# Mutating a minibinder against the thioesterase THEM4

The target is acyl-coenzyme A thioesterase THEM4 from a Bacteroidota bacterium.

Target sequence, possibly one domain of the protein: MRKIINPYDTLPGSHCFGCSKQNLQGLQMEFYEEGEEIISRWTPKRAFQGYNNVLHGGIQATLMDEIASWLVYVKMLTAGVTSKLDIRYKKPVPIDQGALELRAKINEVKRNLVFISIVLYDAEKNLCSQAEAVFFTYSREYSQKHLGYPENPNLYEEEA

Starting binder: QEELEERRRRLEELSDLLQELMYELAMDYLEAMERGDEEMERRLDRAQDSVGEAMDEVAAMMAMLEAAAQ

Folding the sequences together gives this model.
Amino acid sequence: MRKIINPYDTLPGSHCFGCSKQNLQGLQMEFYEEGEEIISRWTPKRAFQGYNNVLHGGIQATLMDEIASWLVYVKMLTAGVTSKLDIRYKKPVPIDQGALELRAKINEVKRNLVFISIVLYDAEKNLCSQAEAVFFTYSREYSQKHLGYPENPNLYEEEA
Amino acid sequence: QEELEERRRRLEELSDLLQELMYELAMDYLEAMERGDEEMERRLDRAQDSVGEAMDEVAAMMAMLEAAAQ
């Protein structure tokens, strides 16, 4: 399992709600690659609860959208935008039990469209929600020019 | 030199427009799929193929001009 480098963490003005370490009000997600999957382990905070001790469904949607974006970033080597995110919430997610685990993989690529499956497990490894996402990908040249995709992406940290 | 740079710039603009057109076609394609409009889905699928071929040709021409500038 390899940790994915976020190249935007060192750029002034980077304030992505999902993954920027510079956004203190954001989710500050981190990502790993394992085979075909992108994985994120994320610890809920009280600031993100909906009902008492339950993680807000909208925050779950944001987590799923963000991991899907990074799946595209790493597997498609370009940037894309979310076209559709279809979520099924199966069980409440407690906020007081430690880190969640999200996993995302590509099901199909058709031209610029990327079809993605995402699952969310709570700290006790219960499947709590799942999603199907569709992303539209731009060419690498377009994404570098307009969306900030790096010229020479250094995708992974070296393993210690 | 200036002529090569102008041709490259024009092709880059066309490439951007093709990317944006492809986005619109892909969105319409997904909507047609979702509502079960099989005829529109088929036509939009073909339109995406045609635009994709144009994008490939523009990329090849840009690569030719880049090589000529070296």

All structures here, and all verdicts on whether a mutation helps, harms or preserves binding, are computed rather than measured.

## 1. M55H and M62K

Is the starting design a worse binder after M55H and M62K? No, it is predicted to bind better.

Neither methionine, both on the binder's second helix, has a lasting contact with the target. Lys62 now forms a salt bridge with target Glu141, while His55 grazes target Ser139. The charge pair is a plausible source of the gain, though neither mutation is tested alone. This mutant becomes the template, the best design so far, on which mutants are built and against which they are judged.

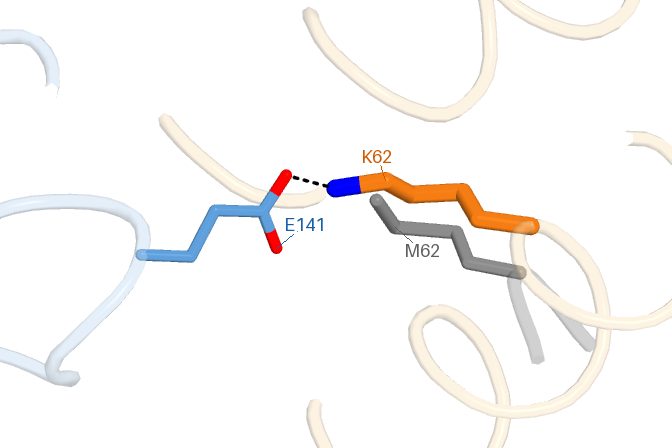
M62K beside target Glu141, with the old side chain gray, the new one orange and target residues blue. In every panel, a dashed line is a polar contact in that particular model; some don't hold up in repeat predictions, and the text doesn't count them.

## 2. Q48E

What does Q48E do to affinity? Predicted affinity decreases, so the template stays.

Gln48, on the binder's second helix, hydrogen-bonds to target Arg111. Glutamate still rests against the arginine but loses that bond and, despite its opposite charge, forms no salt bridge. Binder Met22 also leaves target Phe136. These losses may explain the decline.

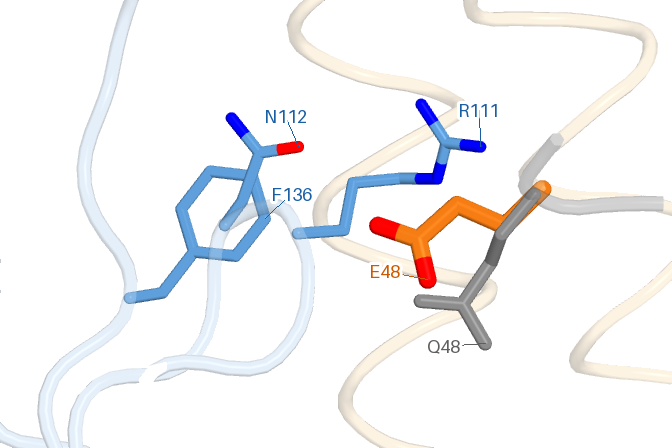
Q48E with target Arg111, Asn112 and Phe136.

## 3. Y23H

Does Y23H strengthen the binder's hold? No, modelled binding stays roughly where it was, and the mutation is not kept.

Tyr23, on the binder's first helix, lies against target Val81 and Phe136. Histidine retains Phe136 and trades Val81 for a hydrogen bond to target Tyr138, while binder Met27 loses Phe136. The gain and losses appear to cancel.

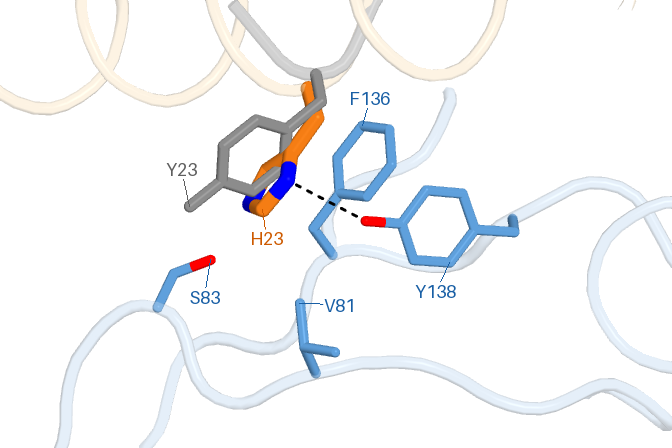
Y23H with target Val81, Ser83, Phe136 and Tyr138.

## 4. A26P and D45E

Would skipping A26P with D45E mean missing a better binder? No, predicted binding declines sharply.

In the template, Ala26 sits against target Leu113 and Phe136, and Asp45 forms salt bridges with target Lys110 and Arg111. The mutant cannot be placed reliably, so its contacts are unknown. Proline may disrupt the first helix, but its effect cannot be separated from that of the longer acid.

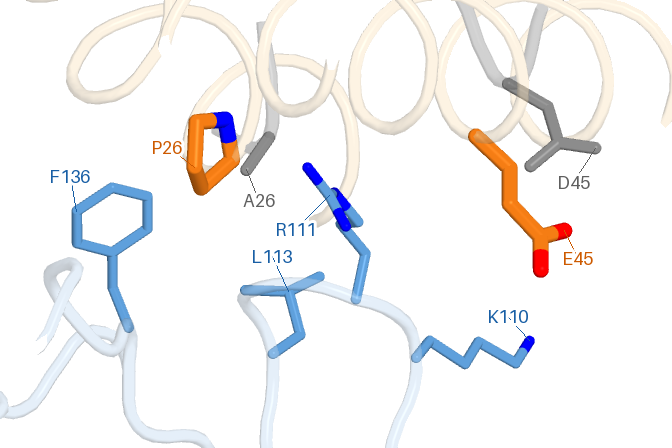
A26P and D45E with target Lys110, Arg111, Leu113 and Phe136.

## 5. Y23V

How does Y23V compare with the template? It falls far short in predicted affinity.

Valine touches target Phe136 and Tyr138 but loses Val81, without the hydrogen bond that histidine gains. Binder Met22 and Met27 also part from target Phe136 and Ser83, respectively. Since histidine is tolerated, this position seems to favor a flat ring over a short, branched side chain that suits helices poorly.

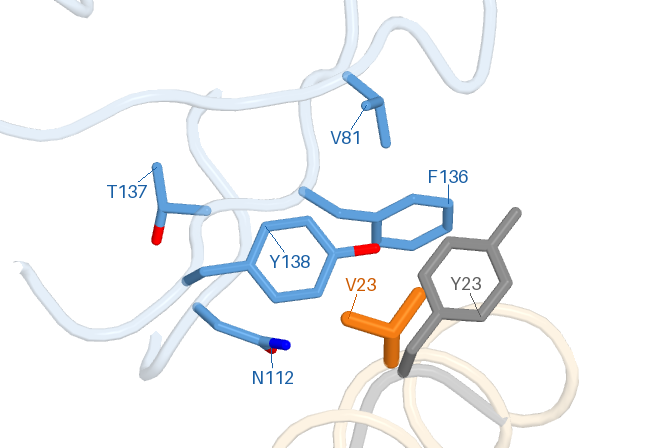
Y23V with target Val81, Phe136 and Tyr138.

## 6. E20P

Does E20P make the binder stick better? No, it makes predicted binding worse.

Binder Glu20 leans on target Tyr142 and hydrogen-bonds to it, whereas proline hardly reaches it. Binder Gln19 gains target Tyr138, but binder Asp16 loses its close fit with target Tyr142 and His146. Both the missing bond and a distorted first helix could contribute.

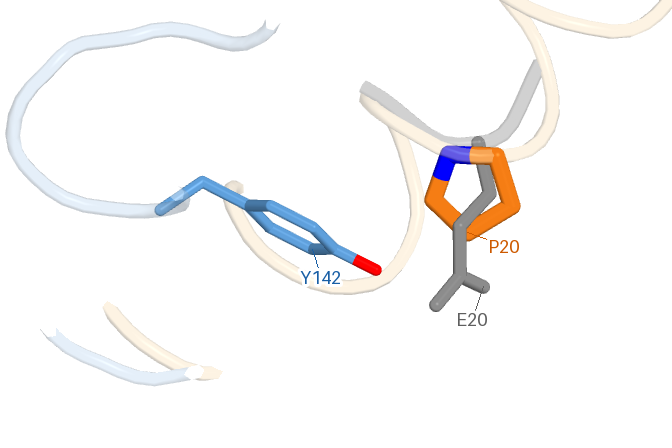
E20P with target Tyr142.

## 7. Q19L

Is the binder worse after Q19L? Yes, it is expected to bind less well.

Gln19, on the binder's first helix, hydrogen-bonds to the backbone of target Ser139. Leucine preserves contact with target Ser139 and Tyr142, but its hydrocarbon side chain cannot make that bond, which probably matters. Binder Asp16 also fits less closely against target His146.

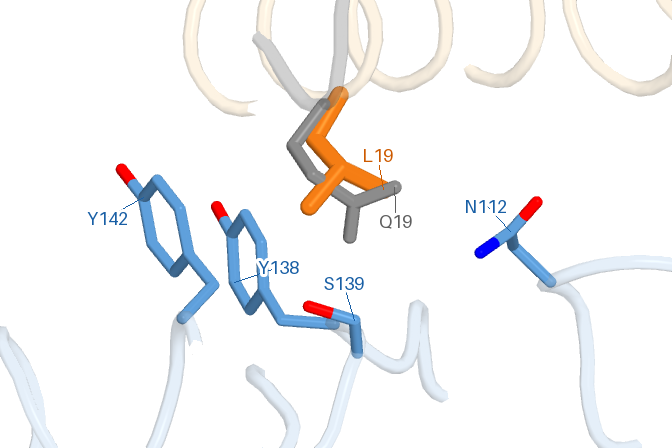
Q19L with target Asn112, Tyr138, Ser139 and Tyr142.

## 8. L30W and E34Q

How do L30W and E34Q affect affinity? Computed affinity drops steeply.

Late in the binder's first helix, Leu30 nestles among target Leu113, Phe115 and Val134. The bulkier tryptophan exchanges Leu113 for target Lys84, while neutral Gln34 gives up the salt bridge to that lysine. Binder Asp45 also loses its bridge to target Lys110. Bulk, lost charge pairing or both may be responsible.

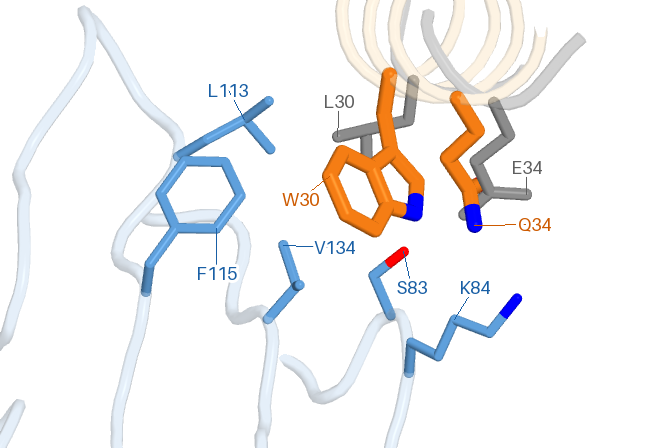
L30W and E34Q with target Lys84, Leu113, Phe115 and Val134.

## 9. Q19Y and D45Q

Do Q19Y and D45Q tighten the binder's grip? No, modelled binding gets much weaker.

Binder Tyr19 keeps the backbone bond to target Ser139 and adds contact with target Phe136 and Tyr138. On the second helix, however, Gln45 loses the aspartate's salt bridges to target Lys110 and Arg111. That loss is a likely cost, though tyrosine may share the blame, since nearby binder Asp16 loosens against target Tyr142 and His146.

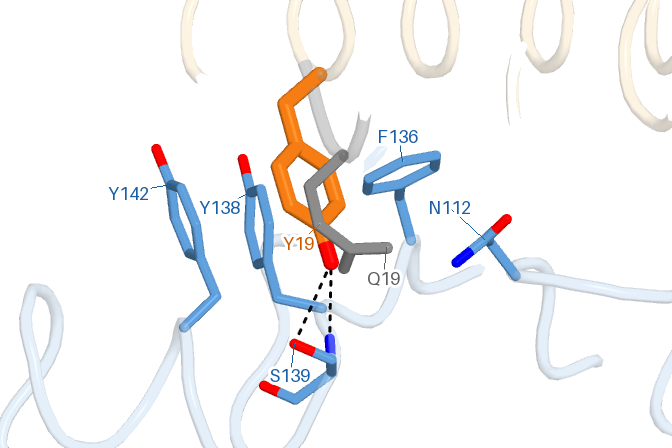
Q19Y with target Phe136, Tyr138, Ser139 and Tyr142.

## 10. Q19K and A26L

Would leaving out Q19K with A26L forfeit a better binder? No, predicted binding is far poorer.

No trustworthy arrangement of the complex emerges, so explanations are tentative. Lysine may replace glutamine poorly at target Ser139, or leucine may be too large for alanine's place against target Leu113 and Phe136.

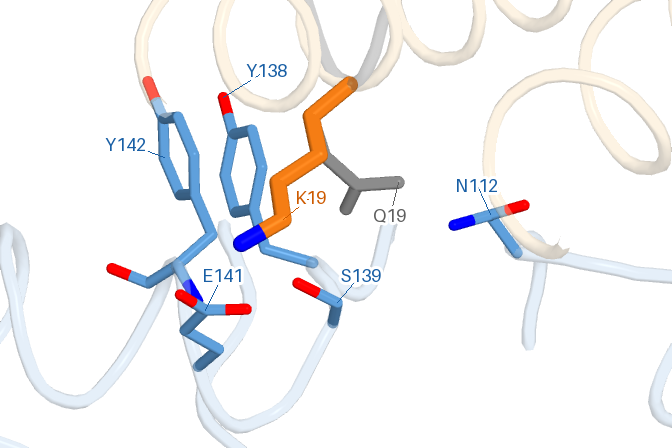
Q19K, laid onto the template's pose, with target Tyr138, Ser139, Glu141 and Tyr142.

## 11. D16H

Where does D16H stand against the template? Its predicted affinity is far lower.

Asp16, on the binder's first helix, forms a salt bridge with target Lys145, hydrogen-bonds to target His146 and rests against target Tyr142. Histidine engages only Tyr142. Its new hydrogen bond there apparently cannot replace what a small, negative side chain offers this target helix.

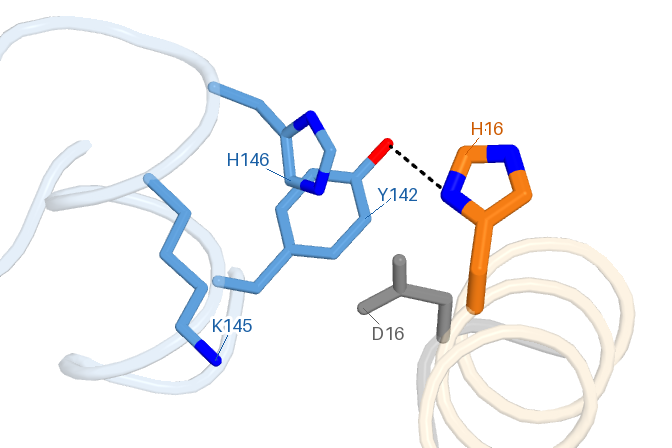
D16H with target Tyr142, Lys145 and His146.

## 12. Q19L and Q48Y

Do Q19L and Q48Y help the binder stick? No, they make computed binding much worse.

Binder Tyr48 gains hydrogen bonds to the backbone of target Lys110, Asn112 and Leu113. Meanwhile, Leu19 lacks the bond to target Ser139, and binder Asp16 and Glu20 lose theirs to target His146 and Tyr142, respectively. New contacts in one area seem unable to repay these losses in another.

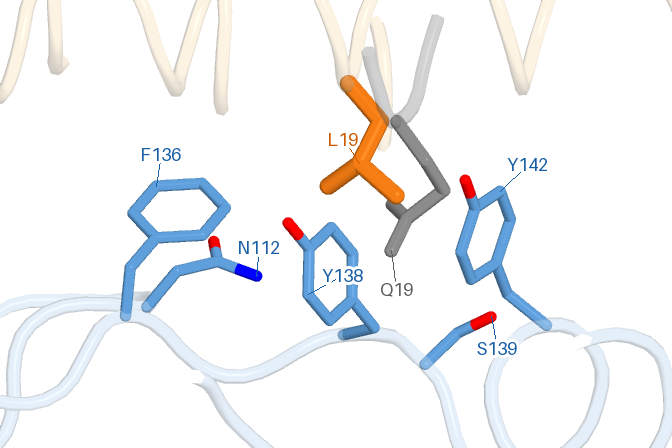
Q19L with target Phe136, Tyr138, Ser139 and Tyr142.

## 13. E20K and M27V

Is the binder poorer with E20K and M27V? Yes, it is predicted to bind worse.

Binder Lys20 only brushes target Tyr142, without glutamate's hydrogen bond. Further along the first helix, the short Val27 loses methionine's contacts with target Ser83 and Phe136. Either loss could account for the decline.

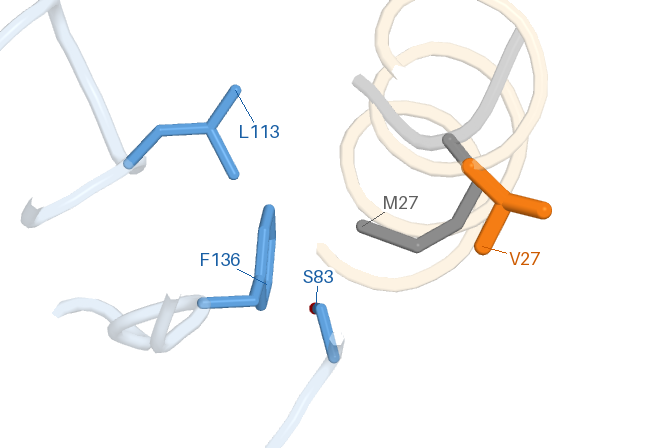
M27V with target Ser83, Leu113 and Phe136.

## 14. Q19N

What effect does Q19N have on affinity? None is discernible in the prediction, and the template keeps Gln19.

Asparagine preserves the bond to the backbone of target Ser139, adds one to its side chain, and sits against target Tyr138 and Tyr142. Set beside Q19L, this suggests that hydrogen bonding matters more here than the amide's exact reach.

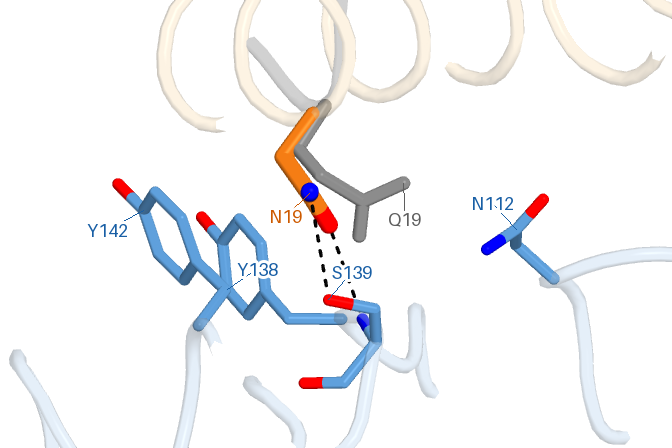
Q19N with target Asn112, Tyr138, Ser139 and Tyr142.

## 15. E12Q and E20D

Do E12Q and E20D strengthen the hold on the target? No, modelled binding weakens.

Neutralizing Glu12 on the binder's first helix removes a like charge near target Glu141, but also a salt bridge to target Lys145. Binder Asp20 still hydrogen-bonds to target Tyr142 but no longer lies snugly against it. Together, the losses seem to outweigh any relief from repulsion.

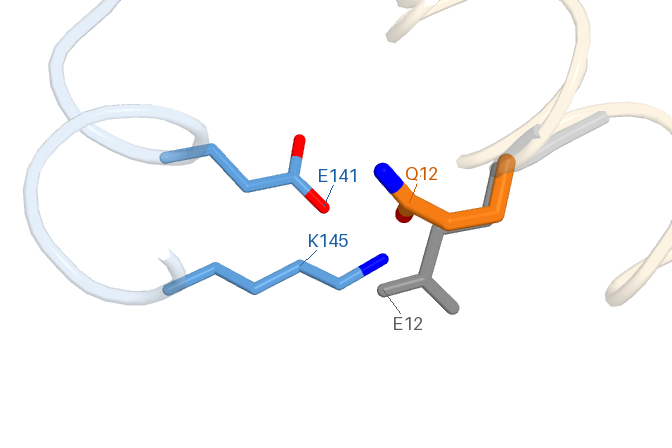
E12Q with target Glu141 and Lys145.

## 16. M22F and E34Q

Would passing over M22F with E34Q overlook a better binder? No, expected binding falls greatly.

Binder Phe22 meets target Asn112 and Phe136, as methionine does, while Gln34 loses the salt bridge to target Lys84. Both mutants containing E34Q fare badly, which suggests the bridge matters, but each also adds a bulky ring that could be at fault.

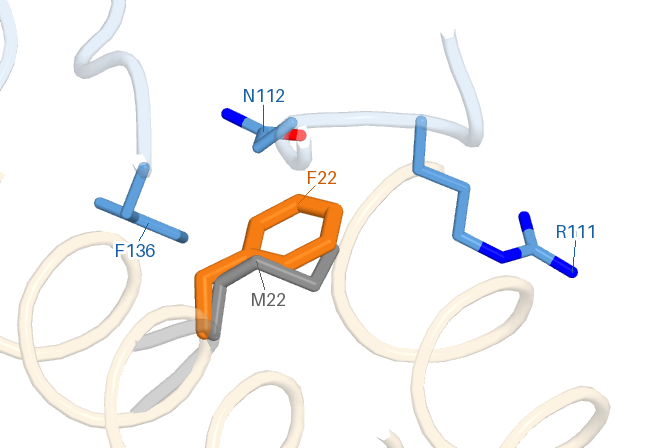
M22F with target Arg111, Asn112 and Phe136.

## 17. D16N and L30F

How does D16N with L30F measure up to the template? It is predicted to fall far short.

The mutant's placement is too uncertain to read contacts from. Asparagine removes the charge that pairs with target Lys145, and phenylalanine adds bulk where leucine meets target Leu113, Phe115 and Val134. Either could be costly.

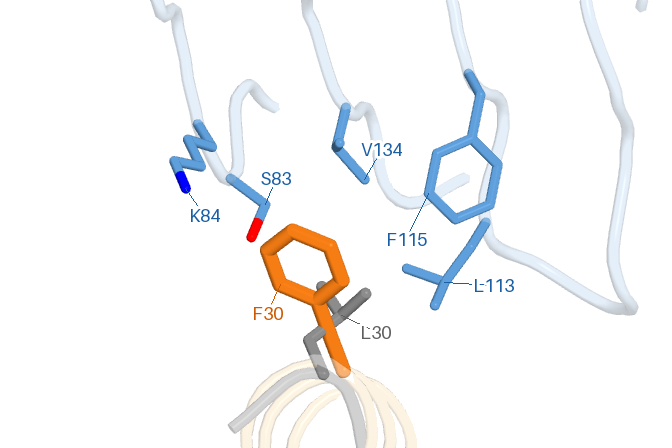
L30F with target Lys84, Leu113, Phe115 and Val134.

## 18. L14R and G52E

Do L14R and G52E make the binder stick better? Yes, predicted binding improves, and this mutant becomes the template.

On the binder's second helix, Gly52 has no stable target contact, whereas Glu52 lies along target Arg111 and forms a salt bridge with it. Binder Met22 also reaches Arg111, although binder Tyr29 and Leu30 leave target Leu113. Binder position 14 makes no lasting contact before or after, so G52E is the likelier contributor, but it is not tested alone.

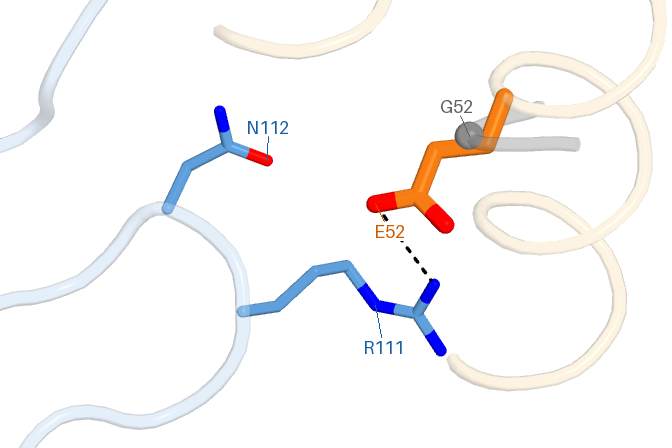
G52E with target Arg111 and Asn112.

## 19. M40R

Is the binder worse after M40R? No, it is predicted to bind better, and the mutation is kept.

Neither methionine nor arginine at this second-helix position steadily touches the target. Binder Met22 gains contact with target Asn112, but the contacts do not clearly explain the improvement.

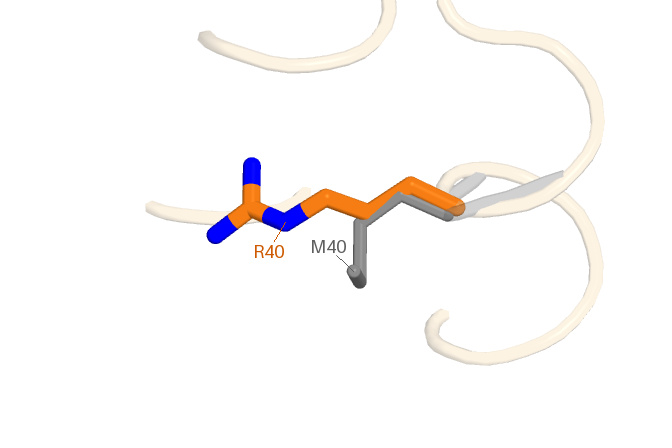
M40R, with no target residue near enough to draw.

## What the predictions favor

The best design overall carries L14R, M40R, G52E, M55H and M62K. It is predicted to bind far better than the starting design, with a confidently modelled interface.

Final binder: QEELEERRRRLEERSDLLQELMYELAMDYLEAMERGDEERERRLDRAQDSVEEAHDEVAAMKAMLEAAAQ

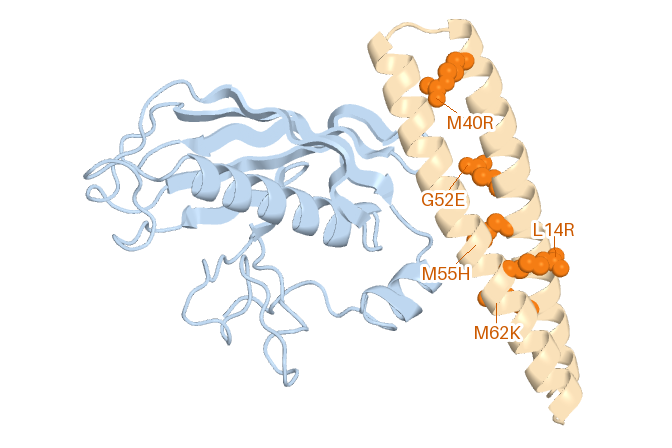
The whole final complex, with the target pale blue, the binder pale orange and side chains that differ from the start as orange spheres.

Around the target's helix, the predictions favor polar partners. The best supported are binder Asp16 for target Lys145 and His146, an amide at binder position 19 for target Ser139, and binder Glu20 for target Tyr142. Binder Glu12 and Lys62 add salt bridges to target Lys145 and Glu141, respectively.

Across the target's largely hydrophobic strands, they favor a ring at binder position 23 among Met22, Ala26, Met27 and Leu30, with binder Glu34 pairing with target Lys84. Of these positions, only 23 is tested alone.

At the target's Arg111 loop, they favor the binder's acidic Asp45, Asp49 and Glu52, with Gln48 left neutral.

The predictions argue against proline in the first helix, histidine at binder position 16, leucine at 19 and valine at 23. Less certainly, because the evidence comes from paired mutations, they also argue against enlarging binder positions 22, 26 or 30, shortening 27, or neutralizing 34 or 45.